# Nanobody mutations against an Actinomycetes NUDIX protein

The target was a NUDIX domain-containing protein from Actinomycetes.

Target sequence: MATPEYVLRLREKIGHDLLLLPGVCAVIVRENAGEREVLLVRRADNGQWTPVTGIADPGEDADTAAVRETLEETGVRIEVDRVTWIETLEPQTYANGDRCQFFDTCLLAHPVGGEARVGDEESTEVRWFPVSALPPMKARFERKVAHALSGDPRVLIGADGR

Starting nanobody, numbered sequentially along the chain: EVQLVESGGGLVKPGGSLRLSCAASGFSIDDYIMAWFRQAPGKEREFVSAIGFAGFTEYADSVKGRFTISRDNAKNSLYLQMNSLRAEDTAVYYCAARDADSDSPEYEYWGQGTLVTVSS

The two are predicted to dock like this:
């Protein structure tokens, strides 16, 4: 997703210092022809498939951010069913030297309207994948997708899923 | 030292089967997307199959339905079951590993390859 304006303004004041930011991850599941499908996006920068992710704006709860990011990136309208996983991700350093770390909330959601399409420049494809044919993803995304599909009602915490 | 070592290649007739193995040492495959690539003489190396942390799999169209990738994290090993082999499957097969948490799409570790020849 595009860098939120408030983050850009913070960077003007703090340079590249570590920012802890509120991230969201939406595992969006539908039924189609008797099989569940997951909505994934293909990142323009690295060609990898991911769930919809984004950064919450000031004043947003995680579910509001997930709804907004999904609509912006994919054109799909969703309703959030529940939180599935909360994890503080490892810090990252971007090519420009900026350091970020995400306090990430993963949510299970379902579509309520709209047609999946590429909604912004950050993705090259948007696609529903049958659960039997999900592509390899980063381990943290595979864990979140697998947990959301499992029917396990627990909200997991941390990288180890406790 | 990080190593990936393939085995199980050989000569097989069309319609036959082979199972390739790849043993990793010096790192744990747990945190890696593992893949098989192949390179026929005079051609570019091409993707065959990949398997992620949770077992999500991807296959090149040319091998779907005939090849099965699997991993055994406890043995730190990757496998490729190849069935219904054809002459065009003749190639050196390479095991590769890509950090599952990296934004880079590039595979950072590669094996030396094992030759598979499909011939009458």
């Amino acid at each position: 997703m595009a860098t939120p304006e408030y983050v850009l303004r913070l960077r003007e004041k703090i340079g590249h210092d570590l920012l802890l930011l509120p991230g969201v991850c939406a595992v969006i599941v539908r039924e189609n022809a008797g099989e569940r499908e997951v909505l994934l996006v293909r990142r323009a920068d690295n060609g990898q498939w991911t769930p919809v992710t984004g950064i919450a704006d000031p004043g947003e709860d995680a579910d509001t951010a997930a709804v907004r990011e999904t609509l912006e990136e994919t054109g799909v309208r969703i309703e959030v069913d529940r939180v599935t996983w909360i994890e503080t991700l490892e810090p990252q350093t971007y090519a420009n030297g900026d350091r970020c770390q995400f306090f990430d909330t993963c949510l299970l959601a379902h579509p309520v309207g709209g047609e999946a399409r590429v909604g912004d420049e950050e993705s090259t494809e948007v696609r529903w994948f049958p659960v039997s044919a999900l592509p390899p993803m980063k381990a943290r995304f595979e864990r979140k997708v697998a947990h959301a599909l499992s029917g396990d009602p627990r909200v997991l915490i941390g990288a180890d899923g406790r | 030292e990080v190593q990936l070592v393939e085995s199980g290649g050989g000569l097989v007739k069309p319609g036959g089967s082979l199972r390739l193995s790849c043993a990793a040492s010096g790192f744990s495959i747990d945190d890696y997307i593992m893949a098989w690539f192949r390179q026929a003489p005079g051609k570019e190396r091409e993707f065959v199959s990949a398997i992620g942390f949770a077992g999500f799999t991807e296959y090149a169209d040319s091998v779907k339905g005939r090849f099965t990738i699997s991993r055994d994290n406890a043995k730190n090993s990757l496998y490729l079951q190849m069935n219904s082999l054809r002459a065009e499957d003749t190639a050196v097969y390479y095991c590769a590993a890509r950090d599952a948490d990296s934004d880079s799409p590039e595979y950072e570790y590669w094996g030396q390859g094992t030759l598979v020849t499909v011939s009458s």

Every structure and binding outcome described here was predicted by computation, not measured.

## Round 1: A100Y

Nanobody A100, in CDR3, shared a backbone-to-backbone hydrogen bond with target A139. Its mutation to tyrosine was disfavored by the calculation, so the starting design remained the incumbent, the best design so far. No reliable binding geometry emerged, perhaps because the close approach of the backbones left little room for a ring.

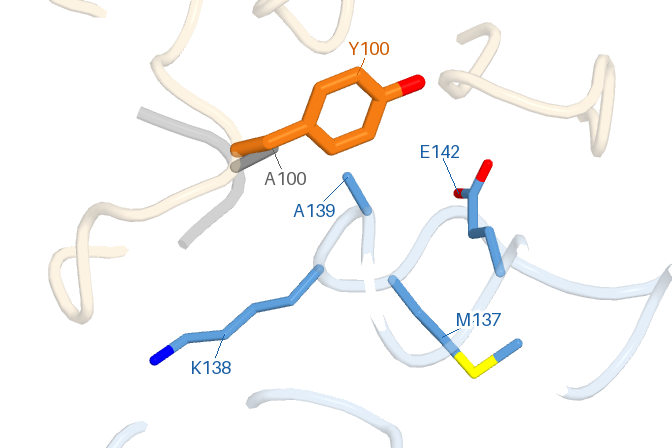
A100Y, with the old side chain in gray, the new one in orange and target M137, K138, A139 and E142 in blue. In every panel, a dashed line is a polar contact in that particular model; the discussion ignores those that don't recur across predictions.

## Round 2: F56Y

This mutation added a hydroxyl to F56 in CDR2, whose ring lay against target L134, M137, E142 and V145. It was predicted to destabilize the complex severely. The variant could not be placed with confidence; burying a polar group in largely nonpolar surroundings may have been costly.

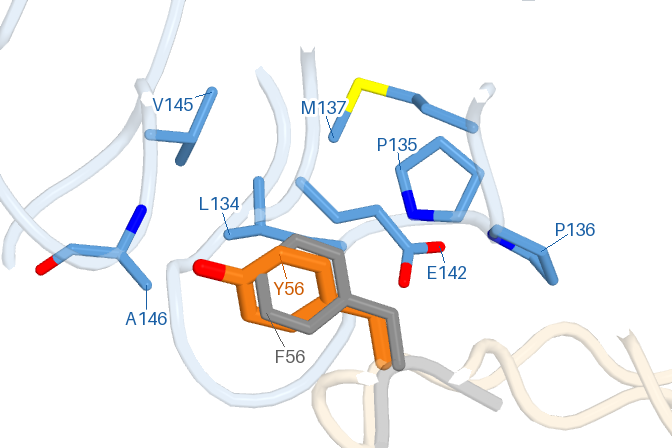
F56Y among target residues including L134, M137, E142 and V145.

## Round 3: F53V

Valine replaced CDR2 residue F53, which rested on target A139 and R143 and hydrogen-bonded through its backbone to E142. The calculation strongly favored the variant, which became the incumbent. V53 kept the bond and packed against A139 and E142, while nanobody D31 gained a salt bridge with R143. Removing the ring probably allowed a closer fit and freed the arginine.

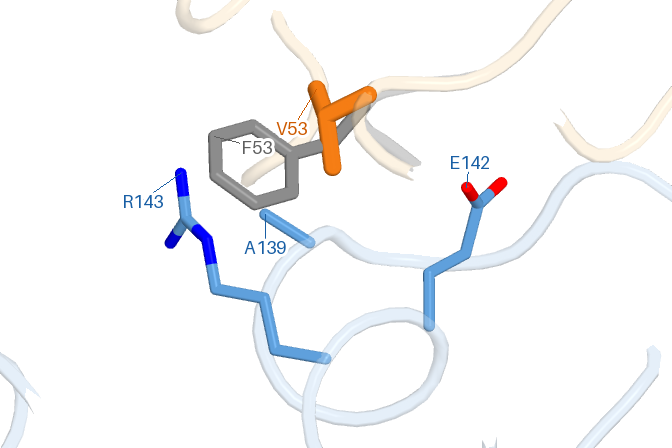
F53V beside target A139, E142 and R143.

## Round 4: S102Y

S102 in CDR3, whose backbone hydrogen-bonded to target Q48, became tyrosine. This was expected to hurt binding and was not kept. The bond survived, so the contacts did not explain the result.

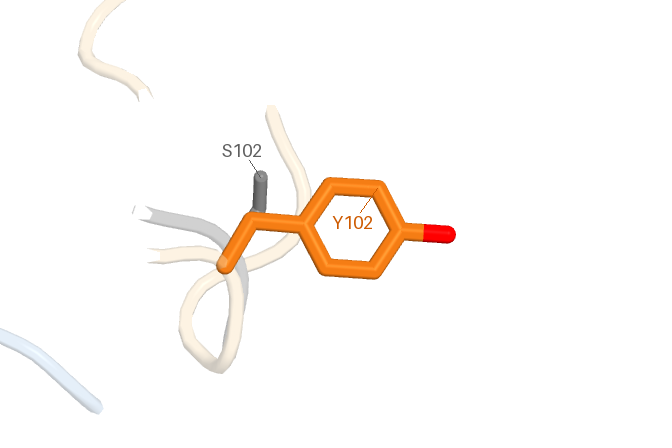
S102Y, with no target residue near enough to be drawn.

## Round 5: F56Y

Tyrosine was tried again in the V53 background, where nanobody F56 touched target L134, P135, M137, E142, V145 and A146. The mutation was computed to be highly unfavorable. Again no dependable pose resulted, suggesting that the hydroxyl was unwelcome with either residue at position 53.

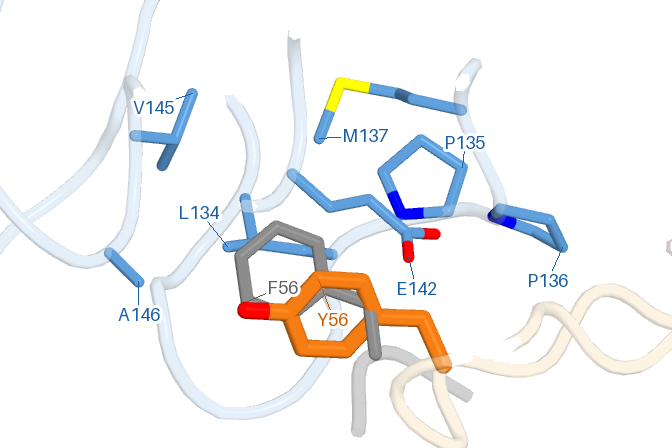
F56Y with target L134 to M137, E142, V145 and A146.

## Round 6: T57V

The backbone of T57 in CDR2 was hydrogen-bonded to that of target L134. Mutation to valine was predicted to be neutral, and threonine stayed. V57 made the same bond, which evidently did not need the side-chain hydroxyl.

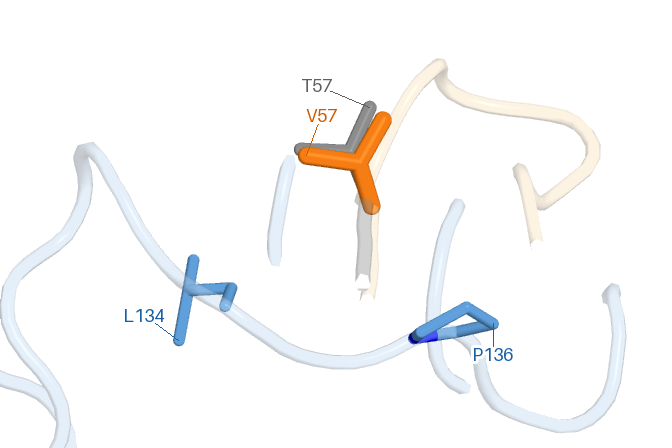
T57V near target L134 and P136.

## Round 7: S102E

Glutamate took the place of nanobody S102, the backbone partner of target Q48. Computed binding was essentially unchanged, and the incumbent stood. E102 only grazed target Q48 and K138, suggesting that the original hydrogen bond was dispensable.

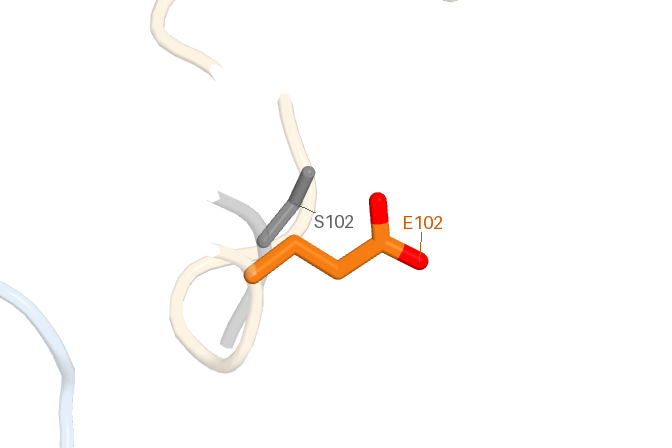
S102E, with no target residue within drawing range.

## Round 8: F56M

Nanobody F56, nestled between the target loop carrying L134 and the helix carrying V145, was changed to methionine. The calculation strongly disfavored this mutation and gave no trustworthy pose. Hydrophobicity alone seemed insufficient, since a flexible chain cannot reproduce a flat, rigid ring.

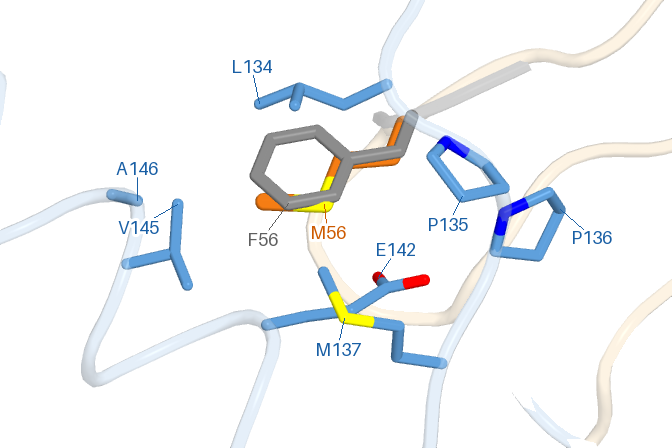
F56M amid target residues including L134, M137, V145 and A146.

## Round 9: V53I

Isoleucine lengthened nanobody V53, which contacted target A139 and E142. It was expected neither to help nor to hurt, so valine was retained. I53 kept those contacts and reached target R143, but the nanobody lost the D31 salt bridge to R143 and the S102 bond to target Q48. Gains and losses may have canceled.

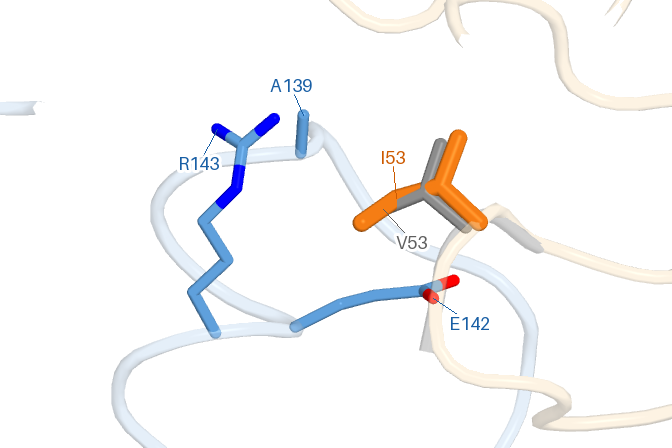
V53I alongside target A139, E142 and R143.

## Round 10: A100W

Tryptophan was substituted for nanobody A100 at its backbone pairing with target A139. A large destabilization of the complex was predicted. The binding geometry became uncertain, consistent with an indole being too bulky for this close approach.

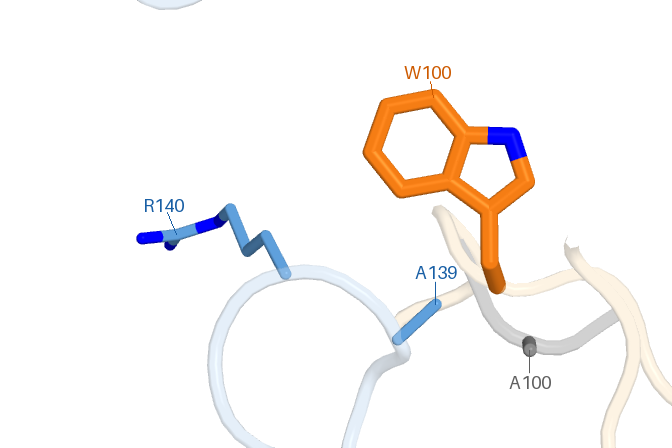
A100W next to target A139 and R140.

## Round 11: F56V

Nanobody F56, which spanned target loop residues L134, P135 and M137 and the adjacent helix, was shortened to valine. This was expected to hurt greatly. No credible pose was found, and a small branched side chain probably could not bridge the same surfaces.

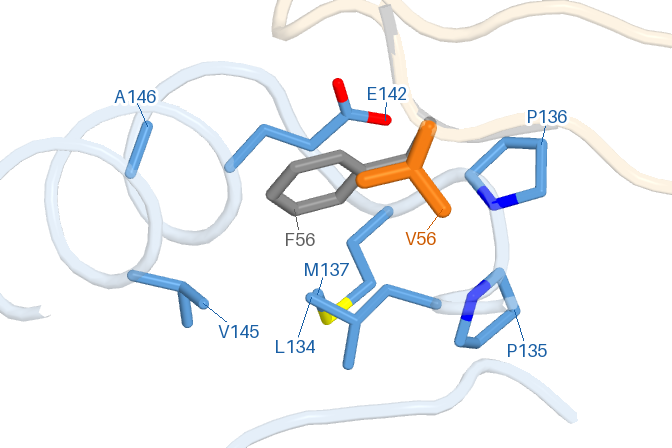
F56V laid onto the earlier design's pose, with target residues including L134, M137, E142 and V145.

## Round 12: D31N

D31 in CDR1 formed a salt bridge with target R143. Its mutation to asparagine was predicted to stabilize the complex, and N31 joined V53 in the incumbent. The neutral amide hydrogen-bonded to R143, possibly preserving a useful contact at a lower desolvation cost than the carboxylate.

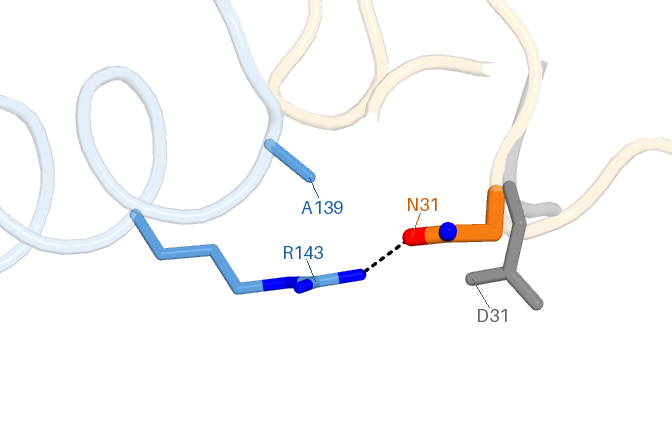
D31N with target A139 and R143.

## Round 13: G52I

Isoleucine replaced G52, a CDR2 residue in only light contact with target P136 and E142. The result was computed to be very unfavorable. The nanobody had no well-defined placement, suggesting that the site lacked space for this side chain or that the loop needed glycine's conformational freedom.

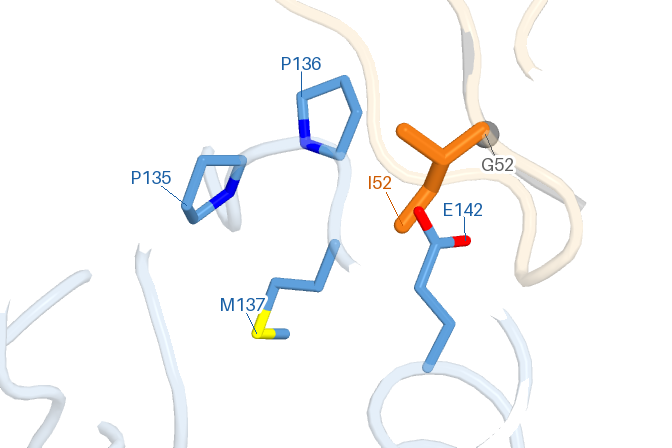
G52I laid onto the earlier design's pose, near target P135, P136, M137 and E142.

## Round 14: A100V

Nanobody A100, which by now both packed against target A139 and bonded to its backbone, became valine. The mutation was heavily disfavored by the calculation. As with tyrosine and tryptophan, the pose was unresolved, implying that even modest extra bulk was too much.

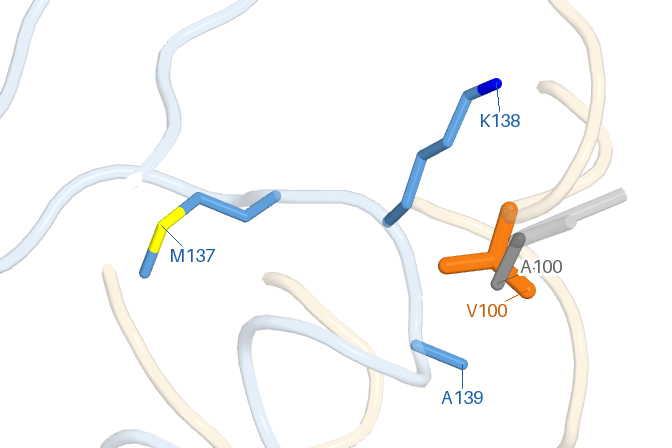
A100V beside target M137, K138 and A139.

## Round 15: T57F

Phenylalanine was introduced at nanobody T57, which paired with the backbone of target L134. Predicted stability stayed about level, and the mutation was not carried forward. The pairing persisted, as it had with valine. Nanobody D103 gained a salt bridge with target R43 and a backbone hydrogen bond to target N46, but these additions brought no evident benefit.

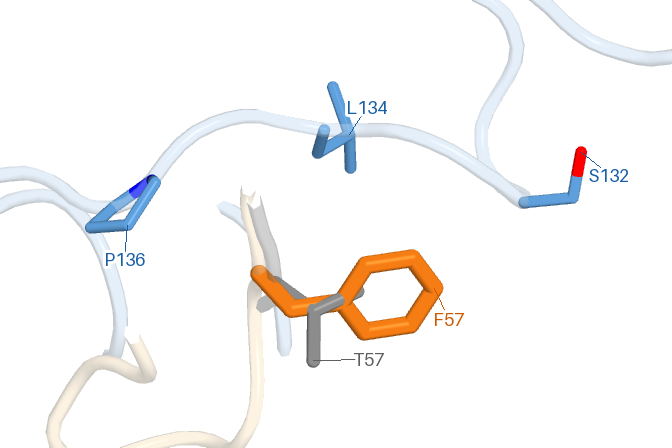
T57F near target S132, L134 and P136.

## Round 16: E58R

Arginine reversed the charge of E58, a CDR2 residue lying against target P136. The change was computed to be unfavorable. R58 still touched P136, but nanobody F56 lost contact with target P135, so the arginine may have disturbed the seating of the nearby ring.

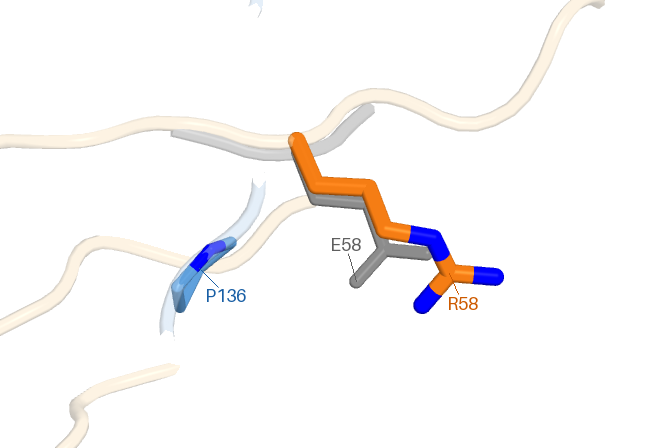
E58R with target P136.

## Round 17: V53A

Nanobody V53, packed against target A139 and E142, was trimmed to alanine. This was predicted to destabilize the complex. A53 kept the A139 contact and its backbone bond to E142, but no longer packed against the latter. Nanobody D101 gained a hydrogen bond to the A139 backbone, while N31 and A100 lost theirs to the target. Alanine was probably too small to hold these neighbors in register.

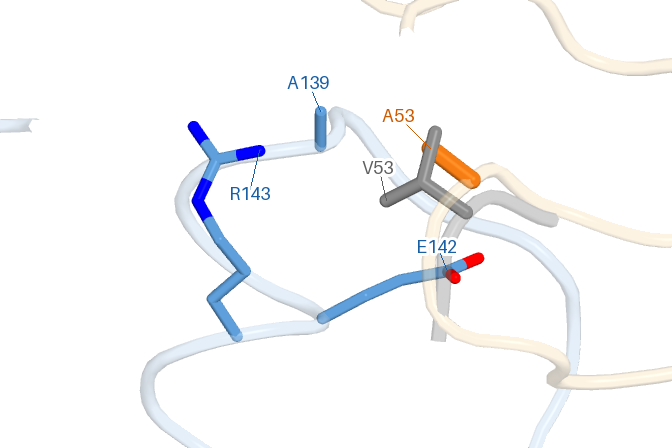
V53A next to target A139, E142 and R143.

## Round 18: P105L

P105 in CDR3, which had no persistent contact with the target, was mutated to leucine. The calculation favored the variant, making it the incumbent. L105 lay against target strand residues G47 and Q48, and its longer reach probably added buried surface.

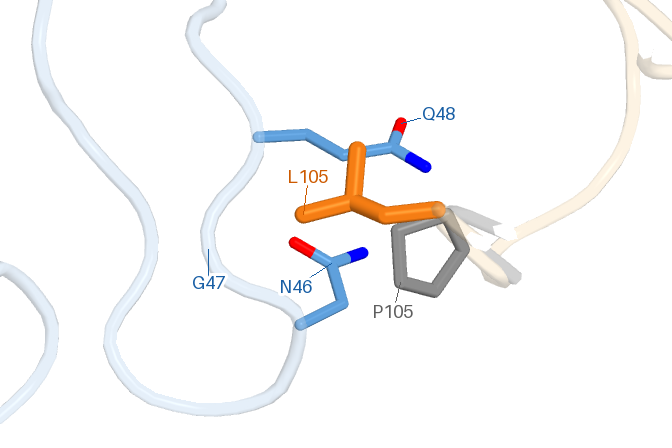
P105L beside target N46, G47 and Q48.

## The final design: F53V, D31N and P105L

The best design overall carried these three mutations and was strongly favored over the start by the calculation, with a confidently predicted interface.

Final sequence: EVQLVESGGGLVKPGGSLRLSCAASGFSIDNYIMAWFRQAPGKEREFVSAIGVAGFTEYADSVKGRFTISRDNAKNSLYLQMNSLRAEDTAVYYCAARDADSDSLEYEYWGQGTLVTVSS

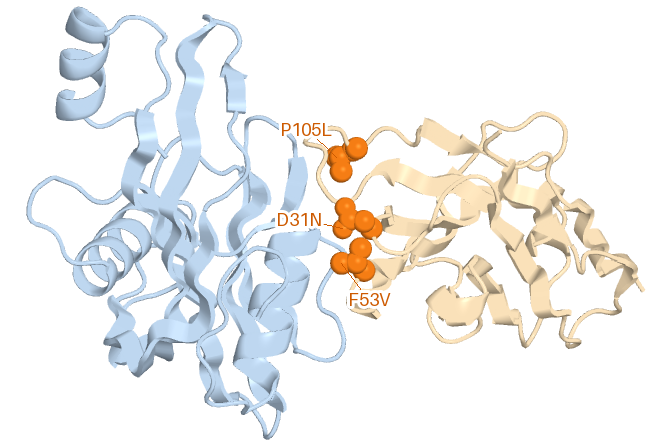
The whole final complex, with the target in pale blue, the nanobody in pale orange and the side chains that differ from the start as orange spheres.

## What the predictions favored

The modelled interface centered on the target loop and helix from L134 to A146. Against them, the predictions favored phenylalanine at nanobody position 56, a medium branched side chain such as valine or isoleucine at 53, glycine at 52 and alanine at 100. Nearby, they preferred asparagine to aspartate at 31, facing target R143, and leucine to proline at 105, facing target G47 and Q48. Nanobody position 57 bonded through its backbone and tolerated both replacements. Nanobody I33, A54 and D103 also contacted the target but were never varied.

The changes to avoid, by these predictions, were replacing F56 even with tyrosine, adding bulk at 52 or 100, making 53 as large as phenylalanine or as small as alanine, and placing arginine at 58 or tyrosine at 102.